# A two-helix minibinder on the aromatic and charged loops of a fungal lectin domain

The target was a ricin B lectin domain-containing protein from the fungus Talaromyces, a family best known for binding carbohydrates. The binder was a minibinder of 63 residues.

Target sequence: MSSVTTDDGRNTPTSSTVFDDPRGLEDYERPGLTNLGEPPSEGRTYIIRDSEAGLVLAVEEGVLNLLSQYTEDDGRIHWRCIRHHDGWYGFRNMGSGTLIGHNRQGQFVAQATNHADWEQFRVEHDPDGGYTLLVKRTDWFRFWLEPMVIDSNGQLVLAGARERGTVWKFIRVDNPI

Starting binder sequence: QPRFDFDGFTNAELQRFLREYYRRRERLRERARNGDGGREDVREMERELEEFLRALLRAFRRQ

Structure prediction before any mutation:
């Protein structure tokens, strides 16, 4: 059944479509998706929305939270994508000026203003659309990645390296002013 | 079991670990100066640095 849809010429220019969308150019044919967002790009500003419940990352009075109700022009939910000189991603809140990071208790916070180890992420495409955020964890001589998840209490926490992270959509803010 | 144990490493490897100690100490000091981490997290990392250095010095003495 799915092989029939791939015959629609999606794979005819195979190499030219790899970087846009794993299944094709546009999402208008994908059931249940209204705004896929885009891959986060340095210098752009995004609303970061979880794919399942539609909760958005925000900083409220210095606290990293998830909001279920929001207006799209609210600076508390706007995140500028930045890159560390080593190529690692970071996300700075436009309202607070602070970066998503983690603490030693395995919780995600937004208290740092400098893009150091605790605020460095890899962004990985999820096969079903969207992106997972994997934070850099370091030991003295190595690093590994651990995903950010929303736990059963609605808290943003580290999960195990083999666990699937929360899937996020990066929704561009066209007028971040 | 000690948190850090450097038995069996060559002198060259121990020197590399010492350079890593100084690099991490500098990063921690910068984070503390900038206020980018909670005080308890900084204290825990300071203790870890001390444990690392102590273990490393023990290994050098066994050379």
């Amino acid at each position: 059944m799915s092989s029939v849809t791939t015959d629609d010429g999606r794979n005819t220019p195979t190499s030219s479509t790899v970087f846009d969308d794993p299944r094709g150019l546009e999402d208008y044919e994908r059931p249940g998706l209204t705004n896929l967002g885009e891959p986060p790009s340095e210098g752009r500003t995004y609303i970061i929305r979880d794919s399942e419940a539609g909760l958005v990352l925000a900083v409220e009075e210095g606290v990293l939270n998830l909001l279920s109700q929001y207006t799209e022009d609210d600076g508390r939910i706007h995140w500028r994508c930045i890159r560390h000189h080593d190529g690692w991603y970071g996300f700075r809140n436009m309202g607070s000026g602070t970066l998503i990071g983690h603490n030693r208790q395995g919780q995600f916070v937004a208290q740092a203003t400098n893009h150091a180890d605790w605020e460095q992420f890899r962004v990985e495409h999820d096969p079903d659309g969207g992106y997972t955020l994997l934070v850099k964890r370091t030991d003295w001589f190595r690093f590994w990645l651990e995903p950010m998840v929303i736990d059963s209490n609605g808290q943003l926490v580290l999960a195990g390296a083999r666990e699937r992270g929360t899937v996020w959509k990066f929704i561009r803010v066209d007028n971040p002013i | 079991q000690p948190r850090f144990d450097f038995d069996g490493f060559t002198n060259a490897e121990l020197q590399r670990f010492l350079r890593e100690y100084y690099r991490r100490r500098e990063r921690l000091r910068e984070r503390a100066r900038n206020g980018d981490g909670g005080r308890e997290d900084v204290r825990e990392m300071e203790r870890e640095l001390e444990e690392f250095l102590r273990a490393l010095l023990r290994a050098f003495r066994r050379q």

## The site and the starting interface

The site was built mostly from target loops. It had a charged side, with R104, D117 and E119, and an aromatic side, with W140 and F141. W118 and the short stretch A112, T113 and N114 lay among the contacts as well.

The binder met this surface with an N-terminal loop, two helices and the loop joining them. On the aromatic side, F4 and L49 packed against W140, F17 against F141, and F52 against both. On the charged side, R27 paired with D117, R31 with E119, and E44 and E48 with R104. In the connecting loop, D36 hydrogen-bonded to T113 and N114. At the start of helix 2, D41 bonded to R104 and Q105.

Everything here, from the structures to the binding effects, came out of computation; nothing was measured. Each design below was made from the incumbent, meaning the best predicted binder up to that point, and was compared with it.

## The connecting loop and the face of helix 2

The first design carried four edits: E30Q, G37A, G38S and M45A. E30, on helix 1, had no steady contact with the target. In the connecting loop, G37 lay lightly against W118 and G38 against Q111. M45, on helix 2, packed on R104 and W118.

This was a much better predicted binder than the starting design, and it became the incumbent. A37 now made a backbone hydrogen bond to Q111 and packed on W118, and the backbone of G35 also bonded to Q111. A45 kept its contact with R104 but lost W118, while E48 gained a hydrogen bond to W140. Alanine and serine are less flexible than glycine, which may have steadied the loop, but the four edits came together and none can be credited alone.

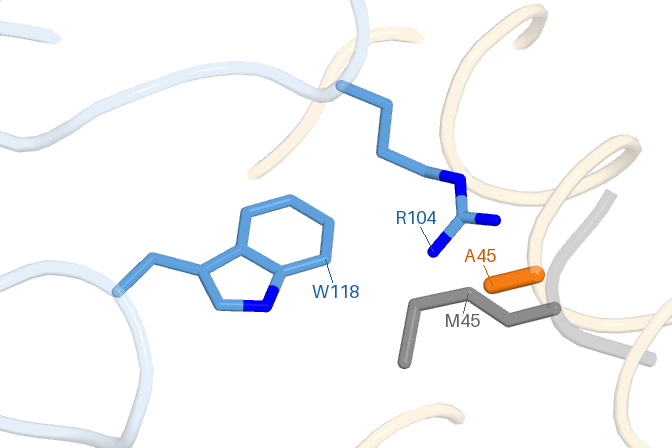
The M45A edit with target residues R104 and W118; the old side chain is gray, the new one orange and the target's residues blue. Each close-up shows one of several predicted models, with close polar atoms joined by dashes; some don't hold up in repeat predictions, and the text doesn't count them.

The second design made a single edit on helix 2, E48M. E48 formed a salt bridge with R104 of the target and a hydrogen bond to W140.

The edit was predicted to be strongly deleterious, and the incumbent stayed. The model could no longer place the binder with confidence, so there were no new contacts to read. Methionine has no charge to offer R104, and that loss is the likely reason.

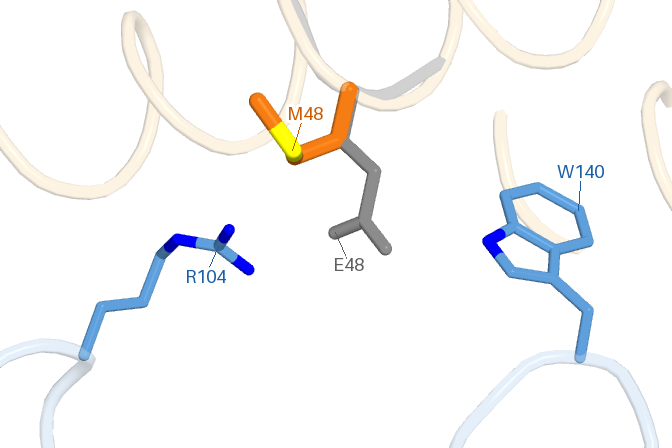
The E48M edit, laid onto the earlier design's pose, with target residues R104 and W140.

## The aromatic contacts, the arginine on helix 1 and the acids

The next design combined F4L, F17Y, R31K and F52L. F4 and F52 both packed on W140, and F17 packed on F141. R31, on helix 1, packed on W118 and formed a salt bridge with E119.

By the model, this design was far less likely to bind, and it was dropped. Its placement on the target was too uncertain to show what the new side chains did. Two edits replaced aromatic rings with leucine, which may have weakened the packing on W140, but the design cannot say which of the four did the damage.

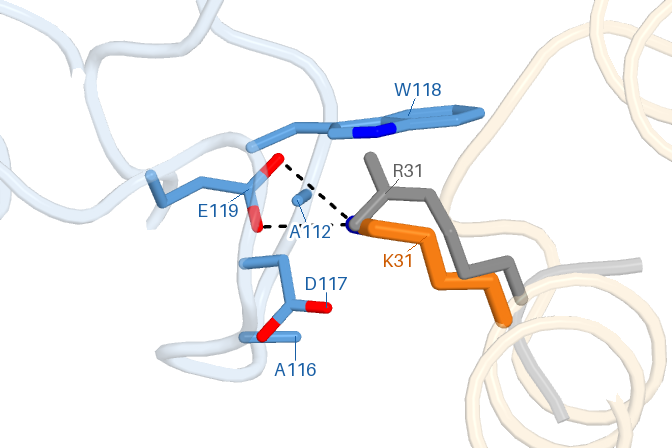
The R31K edit with target residues A112, A116, D117, W118 and E119.

D41E followed as a lone edit at the start of helix 2. The side chain of D41 hydrogen-bonded to the backbone of R104 and to Q105, and it also packed on R104 and W118.

The design was a far poorer predicted binder, so the incumbent was kept. Here too the predicted pose was lost. Glutamate carries the same charge as aspartate on a longer side chain, so the likely problem was size rather than charge.

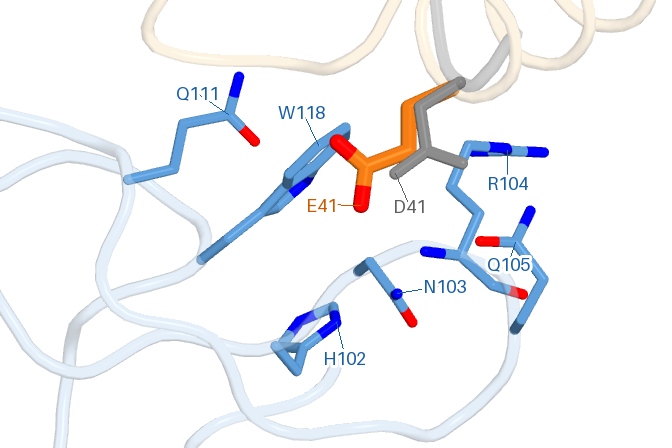
The D41E edit, laid onto the earlier design's pose, with target residues H102, N103, R104, Q105, Q111 and W118.

Another design brought together R31H, D36N, S38L and F52L. R31 held W118 and E119, as before. D36 packed on A112 and hydrogen-bonded to the backbone of T113 and to N114. S38 only grazed Q111, and F52 packed on W140.

Together these edits were predicted to weaken binding severely, and the incumbent was unchanged. No dependable set of contacts came back from the model. Asparagine is neutral and histidine is mostly so, which means charge was given up at two contact positions. That may have contributed, though the edits cannot be separated.

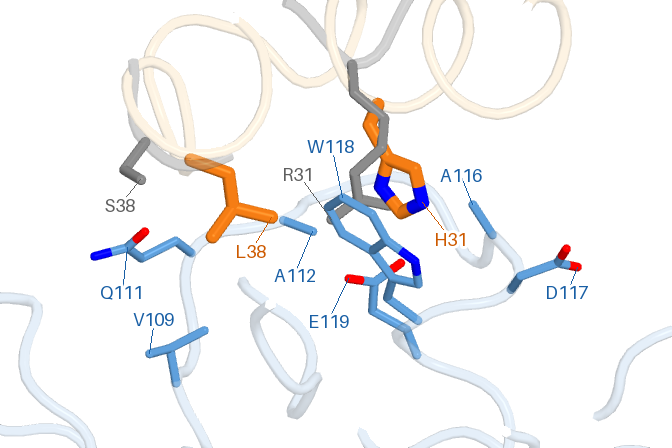
The R31H and S38L edits with target residues V109, Q111, A112, A116, D117, W118 and E119.

## The N-terminal loop and the ends of the helices

F6L changed one residue in the N-terminal loop. F6 had only a slight contact with F141 of the target.

The edit was predicted to be very helpful, and this design became the incumbent. L6 packed properly on F141, and the neighboring F9 now did so too. R3 was no longer close to the like-charged R104, while E48 lost its hydrogen bond to W140 and kept its salt bridge. Leucine is smaller than phenylalanine and still greasy, which may have let both residues settle against F141.

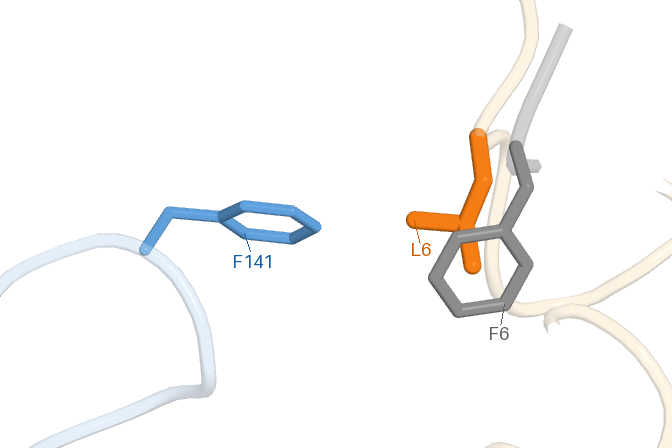
The F6L edit with target residue F141.

The following design made four edits: R27V, D36L, D41Y and L49F. R27 paired with D117 and packed on it. D36 bonded to T113 and N114 and packed on A112, D41 held R104 and Q105 and packed on W118, and L49 packed on W140.

It was a much poorer predicted binder, and the incumbent remained in place. The model gave no trustworthy pose. Three of the edits removed charged side chains that had been making polar contacts, a plausible cause, but the blame cannot be divided among them or L49F.

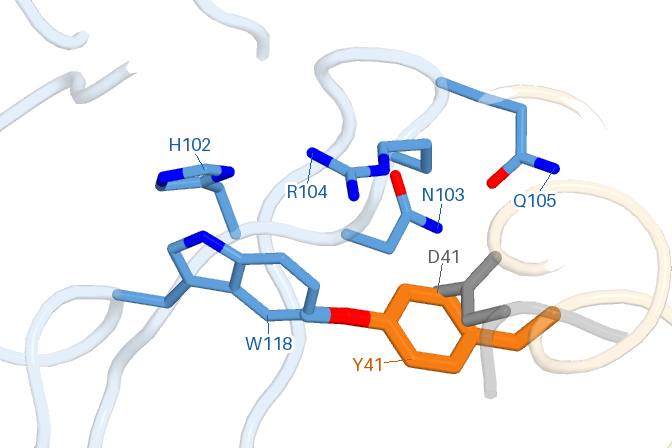
The D41Y edit with target residues H102, N103, R104, Q105 and W118.

F4Y was a small edit, adding one hydroxyl group to a ring that packed on W140.

It was predicted to be harmful, though not drastically so, and was not carried forward. Y4 packed on D139 instead of W140. Two other aromatic contacts also went, F9 with F141 and Y21 with W140, while A45 gained W118. The polar hydroxyl may have been less at home against W140 than the plain ring.

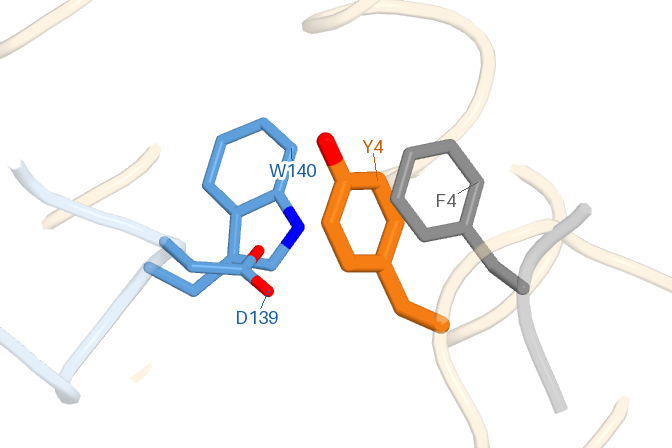
The F4Y edit with target residues D139 and W140.

F60M sat near the far end of helix 2, where F60 had no steady contact with the target.

The design was a poorer predicted binder, and the incumbent stood. M60 did not touch the target either, and no other contact changed. The contacts therefore do not explain the result.

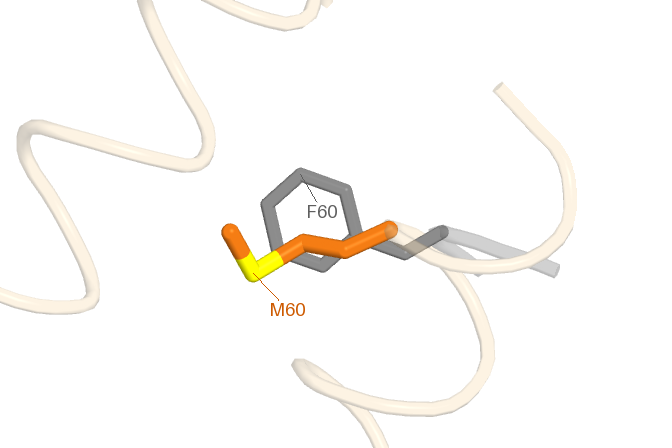
The F60M edit, with no target residue close enough to be drawn.

## The face of helix 1 near D117

R27V appeared here as a single edit. R27 formed a salt bridge with D117 and packed on it.

By the model this design was more likely to bind, and it became the incumbent. V27 only brushed A116, but R23 now formed the salt bridge with D117. E48 regained its hydrogen bond to W140 and D36 packed on T113. In exchange, D36 lost its bond to the side chain of N114, and A37 lost its packing on W118. Since R23 still met the charge of D117, a second arginine there may not have been needed.

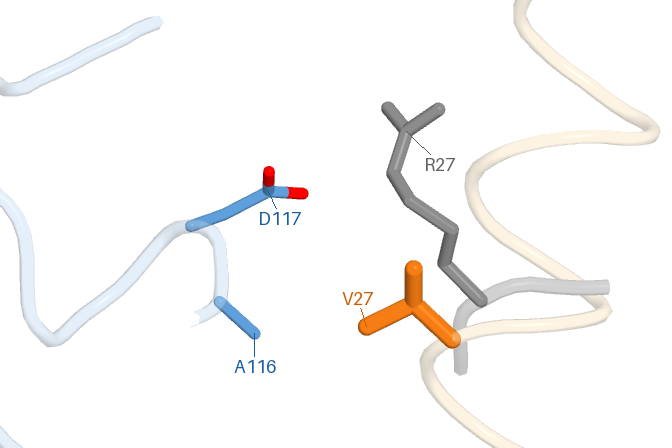
The R27V edit with target residues A116 and D117.

R23P then replaced the arginine that was paired with D117.

The edit was predicted to be deleterious, and the design was set aside. P23 had no steady contact with the target. F4 lost W140, and L6 and F17 lost F141, while E13 gained F141 and L28 gained W118 and W140. Proline has no charge for D117 and fits poorly inside a helix, so either could lie behind the drop.

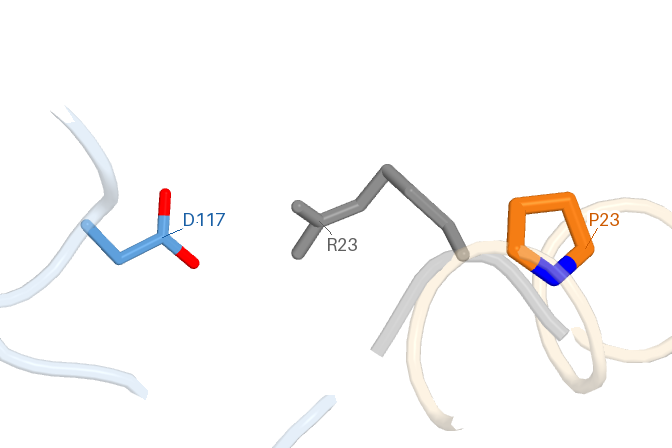
The R23P edit with target residue D117.

A design with four edits came next: L6W, R24K, D36I and A45W. L6 packed on F141, R24 on W140 and A45 on R104. D36 packed on A112 and T113 and hydrogen-bonded to T113 and the backbone of N114.

The combination was predicted to be very harmful, and the incumbent was retained. Its pose could not be trusted, so the new contacts are unknown. Isoleucine cannot hydrogen-bond through its side chain, which would cost the contacts of D36, but the two bulky tryptophans may matter just as much.

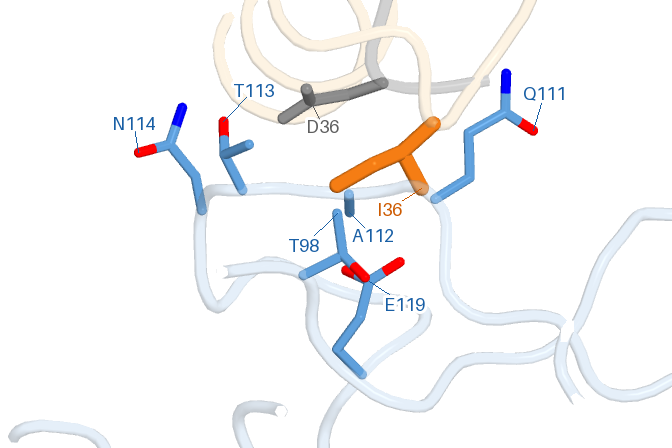
The D36I edit, laid onto the earlier design's pose, with target residues T98, Q111, A112, T113, N114 and E119.

## From the aromatic side back to the connecting loop

F17L exchanged a ring for a smaller greasy side chain on helix 1, at a position that packed on F141.

The edit was predicted to be neutral, and the incumbent was kept. L17 still packed on F141, and no other contact changed. Either side chain apparently gave F141 enough greasy surface.

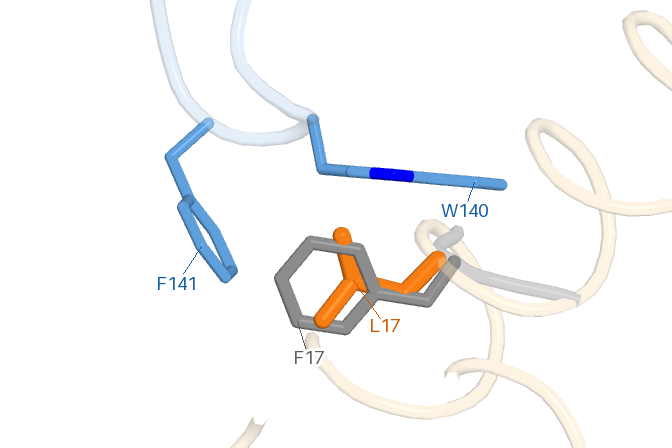
The F17L edit with target residues W140 and F141.

A37E put an acid in the connecting loop, where the backbone of A37 hydrogen-bonded to Q111.

This design was a far poorer predicted binder and was not adopted. E37 formed a salt bridge with R104 and packed on W118, but its backbone bond to Q111 was gone. D41 lost both its packing on R104 and its bond to the backbone there, and F52 gained F141 as F9 lost it. The new acid may have gained R104 at the expense of D41.

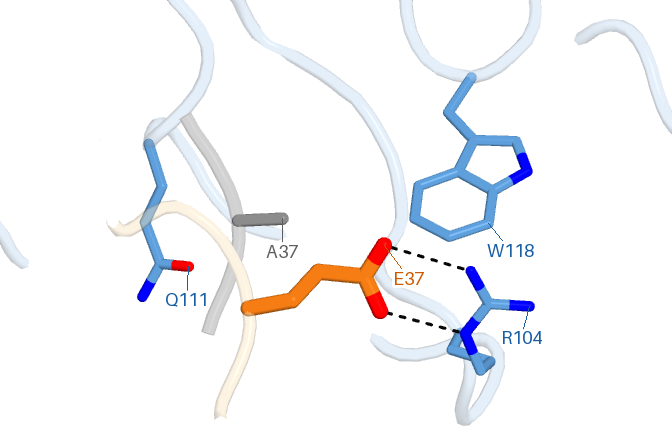
The A37E edit with target residues R104, Q111 and W118.

R24V removed a charge from helix 1, at a position that packed on W140.

The change was predicted to make no real difference, so the incumbent stayed. V24 also packed on W140. Around it, F4 gained F141, D36 regained the side chain of N114 and A37 regained W118, while F9 lost F141, Y21 lost W140 and D36 lost its packing on T113. The contact with W140 seems not to have depended on the arginine's charge.

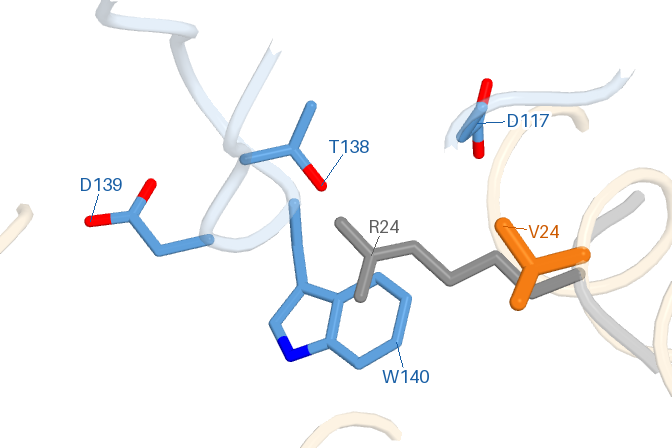
The R24V edit with target residues D117, T138, D139 and W140.

D36W replaced the loop acid that packed on A112 and T113 and bonded to T113 and the backbone of N114.

It was predicted to weaken binding greatly, and the incumbent was unchanged. W36 packed broadly, on Q111, A112, T113 and N114, but the hydrogen bonds of D36 were lost, as was the backbone bond from A37 to Q111. More packing evidently did not make up for the lost polar contacts.

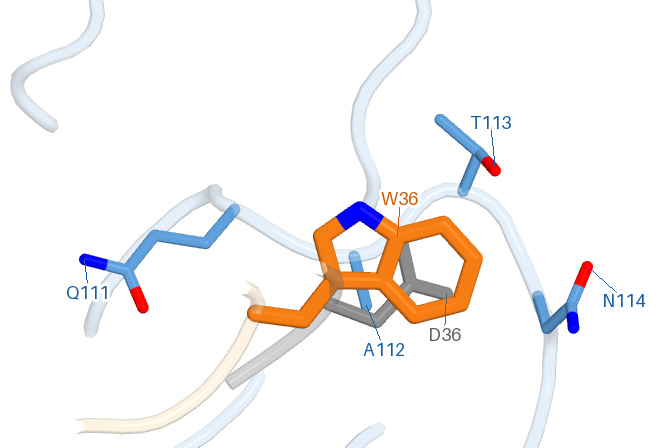
The D36W edit with target residues Q111, A112, T113 and N114.

## The best design

The best predicted binder was the design that gained R27V. It differed from the start by E30Q, G37A, G38S, M45A, F6L and R27V, and the model ranked it far above the starting design.

Final binder sequence: QPRFDLDGFTNAELQRFLREYYRRREVLRQRARNGDASREDVREAERELEEFLRALLRAFRRQ

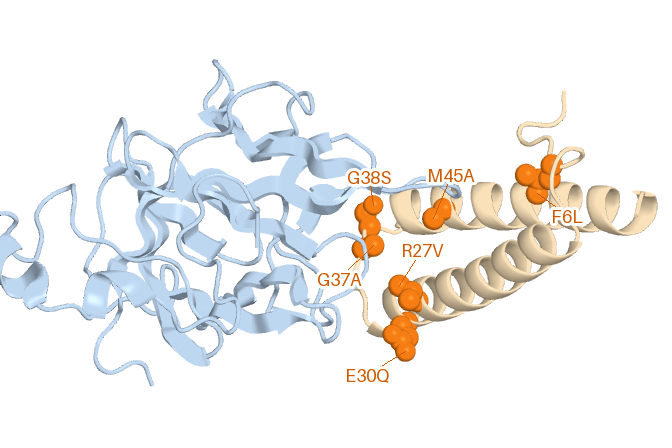
The whole final complex, with the target pale blue, the binder pale orange and the side chains that differ from the start shown as orange spheres.

## What this target wants from a binder

The predictions favor a binder that keeps its acids where the target offers R104 and the loop from A112 to N114. E48 should stay acidic, since a greasy replacement alone was predicted to be very harmful. D41 appears to need aspartate itself, because even glutamate failed. D36 also looks best as aspartate: tryptophan failed there on its own, and asparagine, leucine and isoleucine failed only in company with other edits.

Near D117, one well-placed arginine seems to be enough. Valine was favored at position 27 once R23 took over the salt bridge. R23 is worth keeping, although proline was too disruptive a test to show that charge alone matters.

W140 and F141 want greasy contact, with some freedom in its shape. Leucine was favored over phenylalanine at position 6 and matched it at position 17, and valine matched arginine at position 24. At position 4, plain phenylalanine was favored over tyrosine. F52 and L49 are safest left alone, as their replacements were only tried in groups that failed. The same caution covers R31, which holds W118 and E119.

In the connecting loop, a small residue at position 37 is favored, and an extra acid there is best avoided, even though it can reach R104. Alanine at position 45 arrived in a successful group, so its own share is unknown. F60 is a reminder that a residue far from the target can still matter to the prediction for reasons the contacts do not show.